# Edits to a minibinder against a bacterial four-helix bundle protein

The target was a bacterial four-helix bundle protein.

Target sequence: MFKFENLKVYQKALVFADIVYRITNSWPKQEIYGLTNQFRRAAISIALNIAEGSSRTNKDFSHFLSLARGSCFECVAILMIAKNQKLITNNQYLDIYGKCLEMSKMLSSLRTKINGN

Starting binder sequence: SKKLEKLKKKAKARAKAKVKEYRNGEGEKWDIIDELAVQILELFNDAGVPVDKVAKKLNKMLDDFFENLDEDDDDGDDGFDLDDLGIKKYFDQ

Computed backbone of the complex, before any changes:
Amino acid sequence: MFKFENLKVYQKALVFADIVYRITNSWPKQEIYGLTNQFRRAAISIALNIAEGSSRTNKDFSHFLSLARGSCFECVAILMIAKNQKLITNNQYLDIYGKCLEMSKMLSSLRTKINGN
Amino acid sequence: SKKLEKLKKKAKARAKAKVKEYRNGEGEKWDIIDELAVQILELFNDAGVPVDKVAKKLNKMLDDFFENLDEDDDDGDDGFDLDDLGIKKYFDQ
Repeated sequence: MFKFENLKVYQKALVFADIVYRITNSWPKQEIYGLTNQFRRAAISIALNIAEGSSRTNKDFSHFLSLARGSCFECVAILMIAKNQKLITNNQYLDIYGKCLEMSKMLSSLRTKINGN
Repeated sequence: SKKLEKLKKKAKARAKAKVKEYRNGEGEKWDIIDELAVQILELFNDAGVPVDKVAKKLNKMLDDFFENLDEDDDDGDDGFDLDDLGIKKYFDQ
């Protein structure tokens, strides 16, 4: 079993990606190559950056965790657009938004830990 | 454009407030950065900027801004420049 598989933030990122795929399955088909594709890619990138960084030096890992955090913000931006387009309910918005911030906080905490802070 | 300059003024005001919070120890660094990022994304969204296209650049800009924050800079917004995000094109229409 790879080292990153035991990281809580990685496990949450996988669950989050699954949630994004399930929610976007109900979106209009014209969004498949637009907002749906963007959201799914951003969600997956959180987990993939954690996984790739975990095999590298701590300096490189910190950089990949920064990229993962950037993908969390990309998800928040996409949520704002999805809410404007009425593709998600307000409850879905608040729930997914909260998950993004939780992961961002966990990623930042991990960055501090691996940098010896 | 007047809209762009108004947006820049609002964003700089939010950045100054967050730098003050950070320097006063009024929260954890990363929580302050996350709050500022969301506030700026909300300003951008309200102004019609396609926030999905700028969110990652904004995240990097804010990380760099707080990493390079100069303790001698009394304004607390030195190096905070929205022009680096390439948003001008959304206001020249």

No experiments stand behind the structures or binding outcomes described here; all are computed predictions.

## E42Q/D52N

Predicted binding after E42Q/D52N was better than that of the starting design. Binder Asn52, on helix 3, kept the aspartate's hydrogen bond to target Gln38 and its contact with target Ile81, and added a backbone hydrogen bond with Gln38. On helix 2, binder Gln42 still only grazed target Met80. Removing two negative charges beside nonpolar surface may have helped, although neither edit was tested alone. This variant became the reference, the design on which further edits were made.

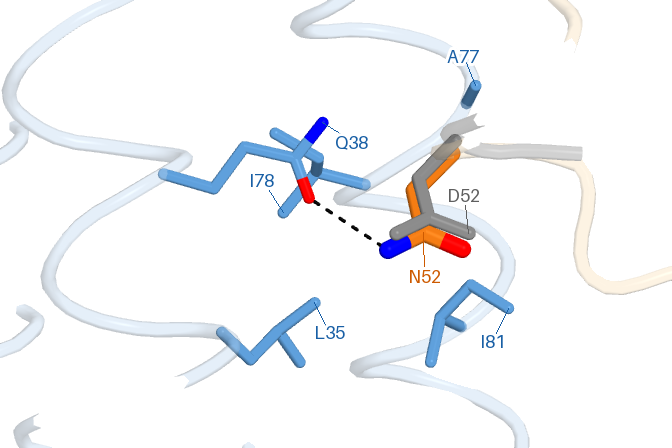
D52N near target Gln38 and Ile81, with the old side chain gray, the new one orange and target residues blue. The close-ups each come from a single predicted structure, whose polar contacts are dashed; the discussion ignores those that don't recur across predictions.

## V38A/L58R

With V38A/L58R applied, predicted binding was greatly reduced, and no reliable complex could be modelled. In the reference, binder Val38 lay against target Tyr97, and binder Leu58 against target Phe73. Shortening one side chain and charging the other probably left both rings poorly covered.

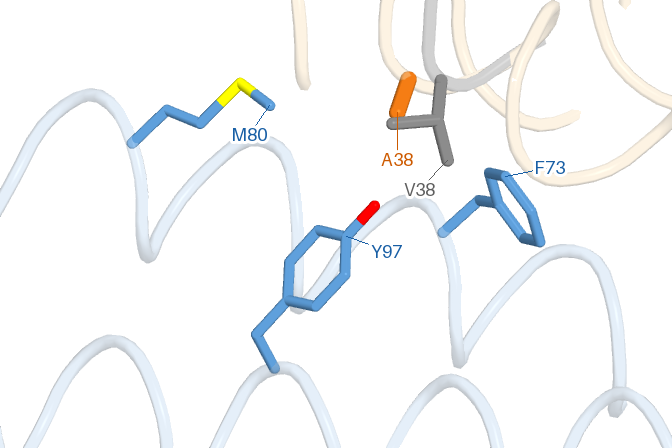
V38A with target Phe73, Met80 and Tyr97.

## L41V/Q42M/N52L

For L41V/Q42M/N52L, the computed verdict was strongly unfavorable, and the binder's placement became uncertain. Binder Leu41 had spanned target Phe73, Ala77 and Met80, a patch that the shorter valine may fill less well. A leucine side chain at binder position 52 also cannot hydrogen-bond to target Gln38.

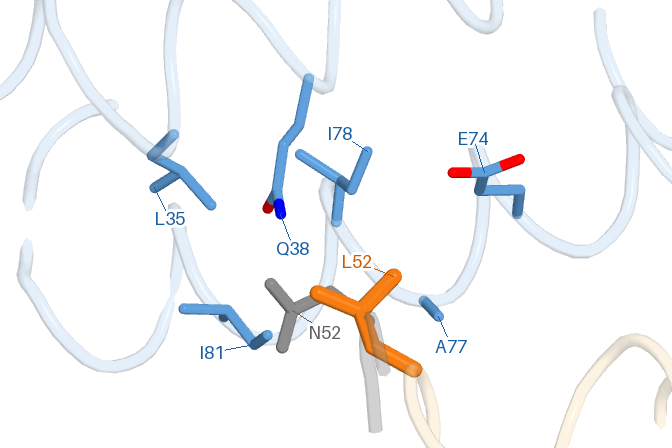
N52L with target Gln38, Ile78 and Ile81.

## I33R/L41T/Q42E

Predicted binding went down with I33R/L41T/Q42E. Binder Ile33 had only brushed target Arg69, and the new arginine brought like charges together. Binder Thr41 kept the leucine's partners but put a hydroxyl among nonpolar groups, while Glu42 returned a charge beside target Met80. Any of these could have contributed.

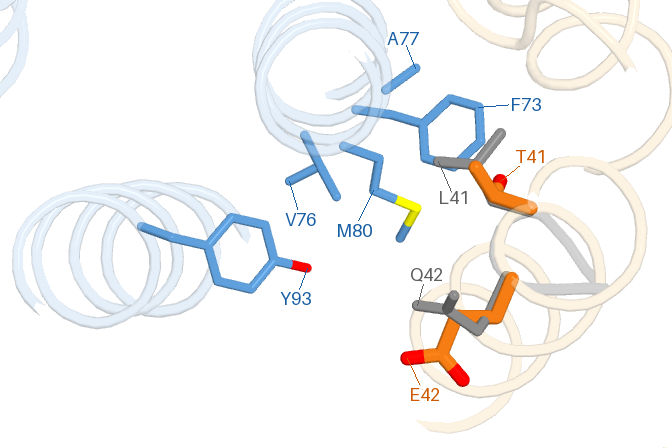
L41T/Q42E with target Phe73, Ala77 and Met80.

## A37P/L41M/D63K

The modelled effect of A37P/L41M/D63K, judged against the reference, was a large reduction in binding. Binder Pro37 lost most of the alanine's contact with target Phe73, and proline tends to disrupt helices. Binder Lys63 gave up the salt bridge to target Arg69 and approached the similarly charged target Arg111. Binder Met41 additionally reached target Val76, which did not rescue the variant.

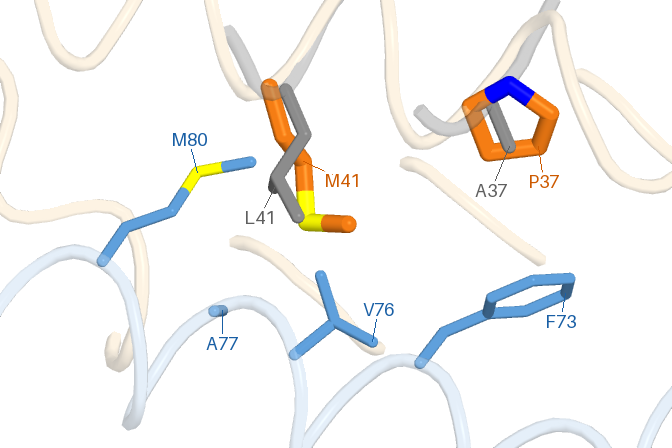
A37P/L41M with target Phe73, Val76 and Met80.

## D31W/L41M/D63E

With D31W/L41M/D63E, the modelled association seemed to deteriorate. Binder Trp31 rested on target Lys105, which the aspartate had scarcely reached, and binder Met41 again met target Val76. Binder Glu63 kept the salt bridge to target Arg69 and added a hydrogen bond to target Ser66. These added contacts did not explain the decline.

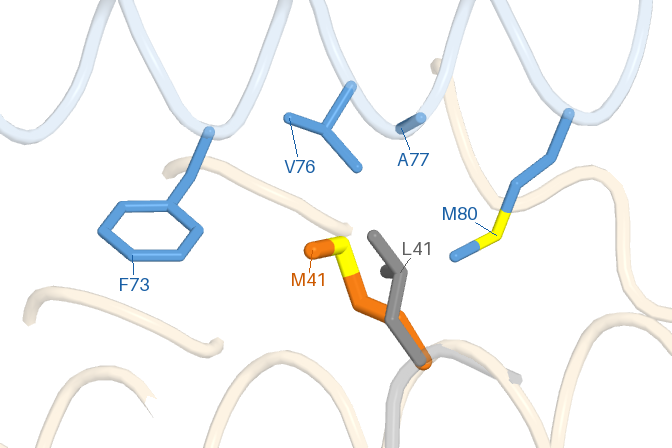
L41M with target Phe73, Val76, Ala77 and Met80.

## L41H/A55D

Predicted binding after L41H/A55D was far worse than that of the reference, and no dependable binding mode emerged. Binder Leu41 and Ala55 had both touched target Phe73, from helices 2 and 3 respectively. A polar ring and a carboxylate would probably be costly to bury against this hydrophobic surface.

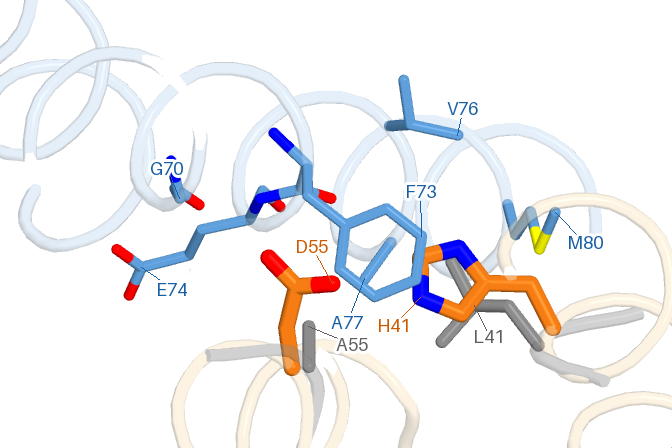
L41H/A55D superimposed on the reference pose, with target Phe73, Glu74, Ala77 and Met80.

## V38K/N52Q

With V38K/N52Q applied, binding was predicted to fall sharply. Binder Lys38 stayed against target Tyr97 but brought a charge to a nonpolar contact. Binder Gln52, one methylene longer than asparagine, retained contact with target Ile81 and lost both hydrogen bonds to target Gln38. Elsewhere, the salt bridge from binder Asp63 moved from target Arg69 to Arg111, suggesting a shifted fit.

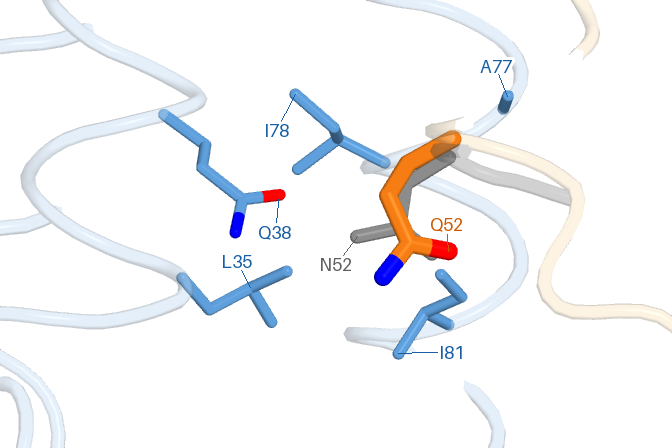
N52Q with target Gln38 and Ile81.

## V38L/Q42E

For V38L/Q42E, the predicted verdict was unfavorable. Binder Leu38 extended beyond target Tyr97 to Phe73 and Val76, while binder Leu41 lost touch with target Ala77. Binder Glu42 remained peripheral. Either crowding by the larger side chain or the restored negative charge may have been responsible.

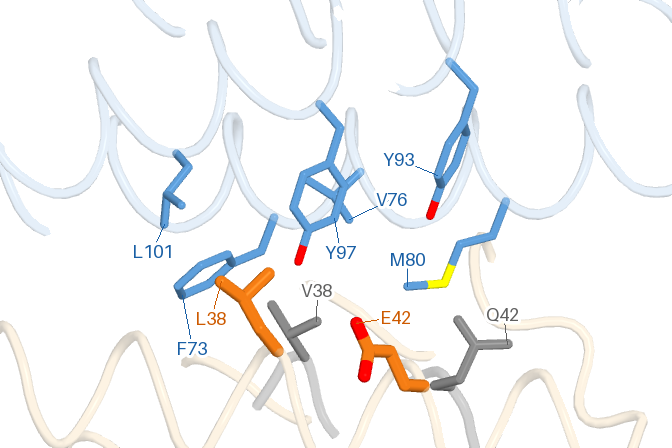
V38L/Q42E with target Phe73, Val76, Met80 and Tyr97.

## V38I/L41I/K56H

Computed binding dropped steeply with V38I/L41I/K56H. Both isoleucines kept their predecessors' partners, and binder Ile38 also met target Val76. Binder His56 replaced the lysine's salt bridge to target Glu74 with a hydrogen bond. Both ends of the interface also changed: binder Trp30 left target Arg111, and binder Asn52 lost target Ile81 and the backbone hydrogen bond with target Gln38. These losses may have outweighed the contacts gained.

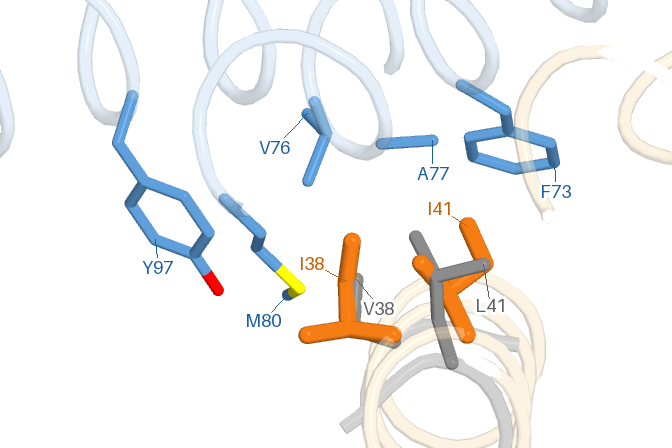
V38I/L41I with target Phe73, Val76, Met80 and Tyr97.

## L41I/L58V

Relative to the reference, the predicted effect of L41I/L58V was a reduction in binding. Binder Ile41 still met target Phe73, Ala77 and Met80, and binder Val58 still met Phe73, so the contacts offered no explanation. These β-branched residues may have fitted less closely or supported the helices less well than leucine.

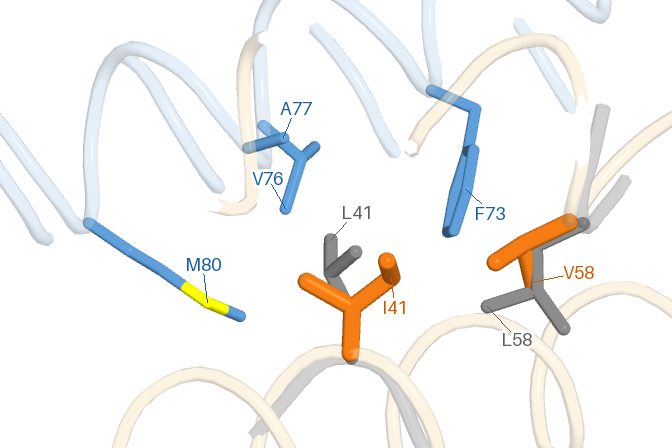
L41I/L58V with target Phe73, Ala77 and Met80.

## V38I/D63Q

With V38I/D63Q, the modelled association seemed to hold. Binder Ile38 sat on target Tyr97 as valine had. Binder Gln63 exchanged the salt bridge for hydrogen bonds to target Ser66 and Arg69, suggesting that a neutral polar group could serve here. The salt bridge between binder Lys56 and target Glu74 also disappeared without net cost. The edits were not carried forward.

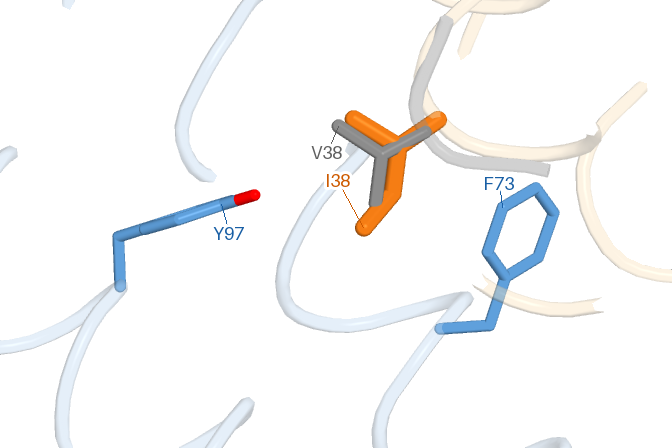
V38I with target Phe73 and Tyr97.

## W30H/A37I/N52H

Predicted binding after W30H/A37I/N52H was better than that of the reference. Binder His52 kept a hydrogen bond to target Gln38, though not the backbone one, and covered target Ile78 as well as Ile81. Binder Ile37 offered target Phe73 a larger nonpolar side chain than alanine, while binder His30 stayed on target Ser108 but no longer reached Arg111. Fuller hydrophobic packing was a plausible cause, but no single edit could be credited. This variant became the reference.

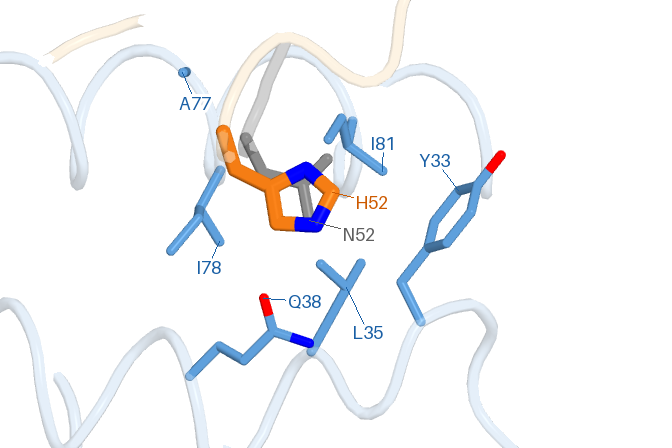
N52H with target Gln38, Ile78 and Ile81.

## I33F/V38F

With I33F/V38F applied, expected binding was reduced. Binder Phe33 leaned on target Arg69, which isoleucine had only skimmed, and binder Asp34 lost its salbridge to that arginine. Binder Phe38 kept target Tyr97 but traded target Phe73 for Val76 and Met80. The bulky rings may have displaced more useful interactions than they supplied.

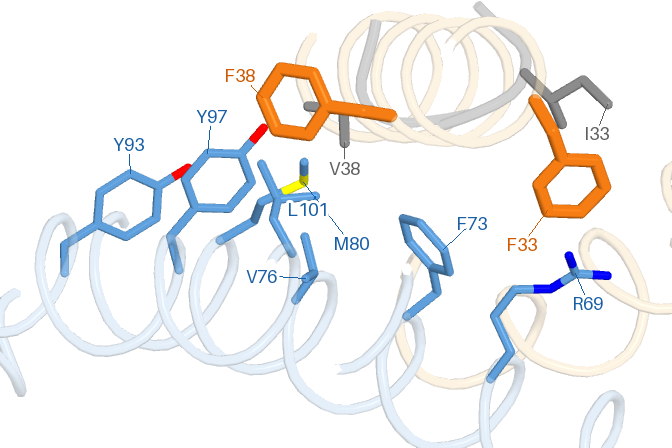
I33F/V38F with target Arg69, Val76, Met80 and Tyr97.

## L41W/A55V/N59L

For L41W/A55V/N59L, the computed verdict was strongly unfavorable, with no well-defined complex. In the reference, binder Leu41 touched target Met80, and binder Ala55 lay just within reach of target Phe73, Glu74 and Ala77. Enlarging both may have held the helices away from the target. Binder Leu59 also could not reproduce the asparagine's hydrogen bond to the backbone of target Gly70.

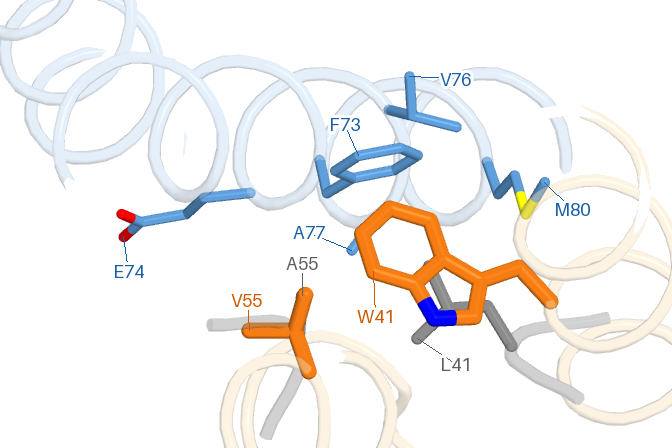
L41W/A55V with target Phe73, Glu74, Ala77 and Met80.

## D34L/A55L

Predicted binding went far down with D34L/A55L, and the binder could not be placed reliably. Binder Asp34 had formed a salt bridge with target Arg69 and a hydrogen bond with target Ser104, neither of which a leucine side chain can make. Binder Leu55 may also have been too large for the space that alanine occupied.

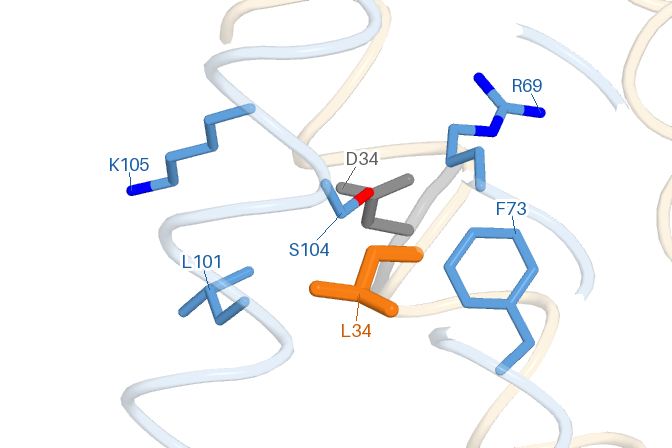
D34L with target Arg69, Phe73 and Ser104.

## Final design: W30H/A37I/E42Q/D52H

The best design came from E42Q/D52N followed by W30H/A37I/N52H. It was predicted to bind far better than the starting design, and its interface was modelled with confidence.

Final binder sequence: SKKLEKLKKKAKARAKAKVKEYRNGEGEKHDIIDELIVQILQLFNDAGVPVHKVAKKLNKMLDDFFENLDEDDDDGDDGFDLDDLGIKKYFDQ

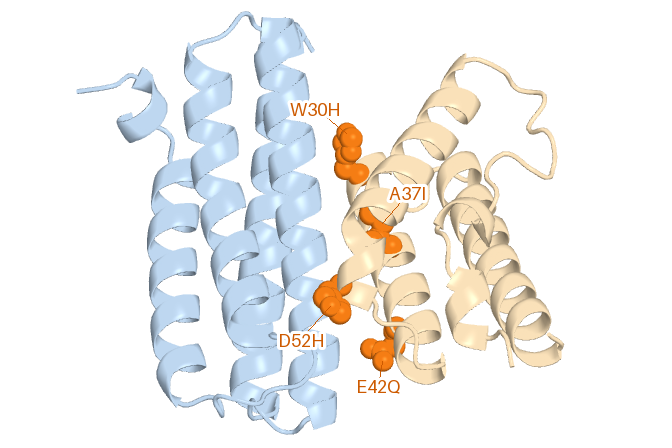
The final complex, with the target pale blue, the binder pale orange and side chains that differ from the start as orange spheres.

## What the predictions favored

The predictions favored medium-sized aliphatic side chains on binder helix 2, with Ile37, Val38 and Leu41 covering target Phe73, Tyr97 and Met80. Every replacement of binder Leu41 accompanied weaker predicted binding, and isoleucine was the only substitute for Val38 seen in a variant that held level. On helix 3, small Ala55 and nonpolar Leu58 were best retained, while binder Val51 covered target Ala77 and Ile81.

Around this core, the favored binder side chains were polar and complementary. Asp34 and Asp63 paired with target Arg69, Asp31 with target Lys105, and Lys56 with target Glu74, although glutamine appeared acceptable at binder position 63. Binder Asn45 and Asn59 hydrogen-bonded to target Asn84 and Gly70 respectively, and binder His30 rested on target Ser108. Both improved variants had neutral Gln42 and, at position 52, an asparagine or histidine that hydrogen-bonded to target Gln38 while touching target Ile81.

Because edits always came in groups, these preferences remain inferences. The predictions argued against binder charges or bulky rings in the core, proline within helix 2, positive residues beside target Arg69 or Arg111, and anything larger than alanine at binder position 55.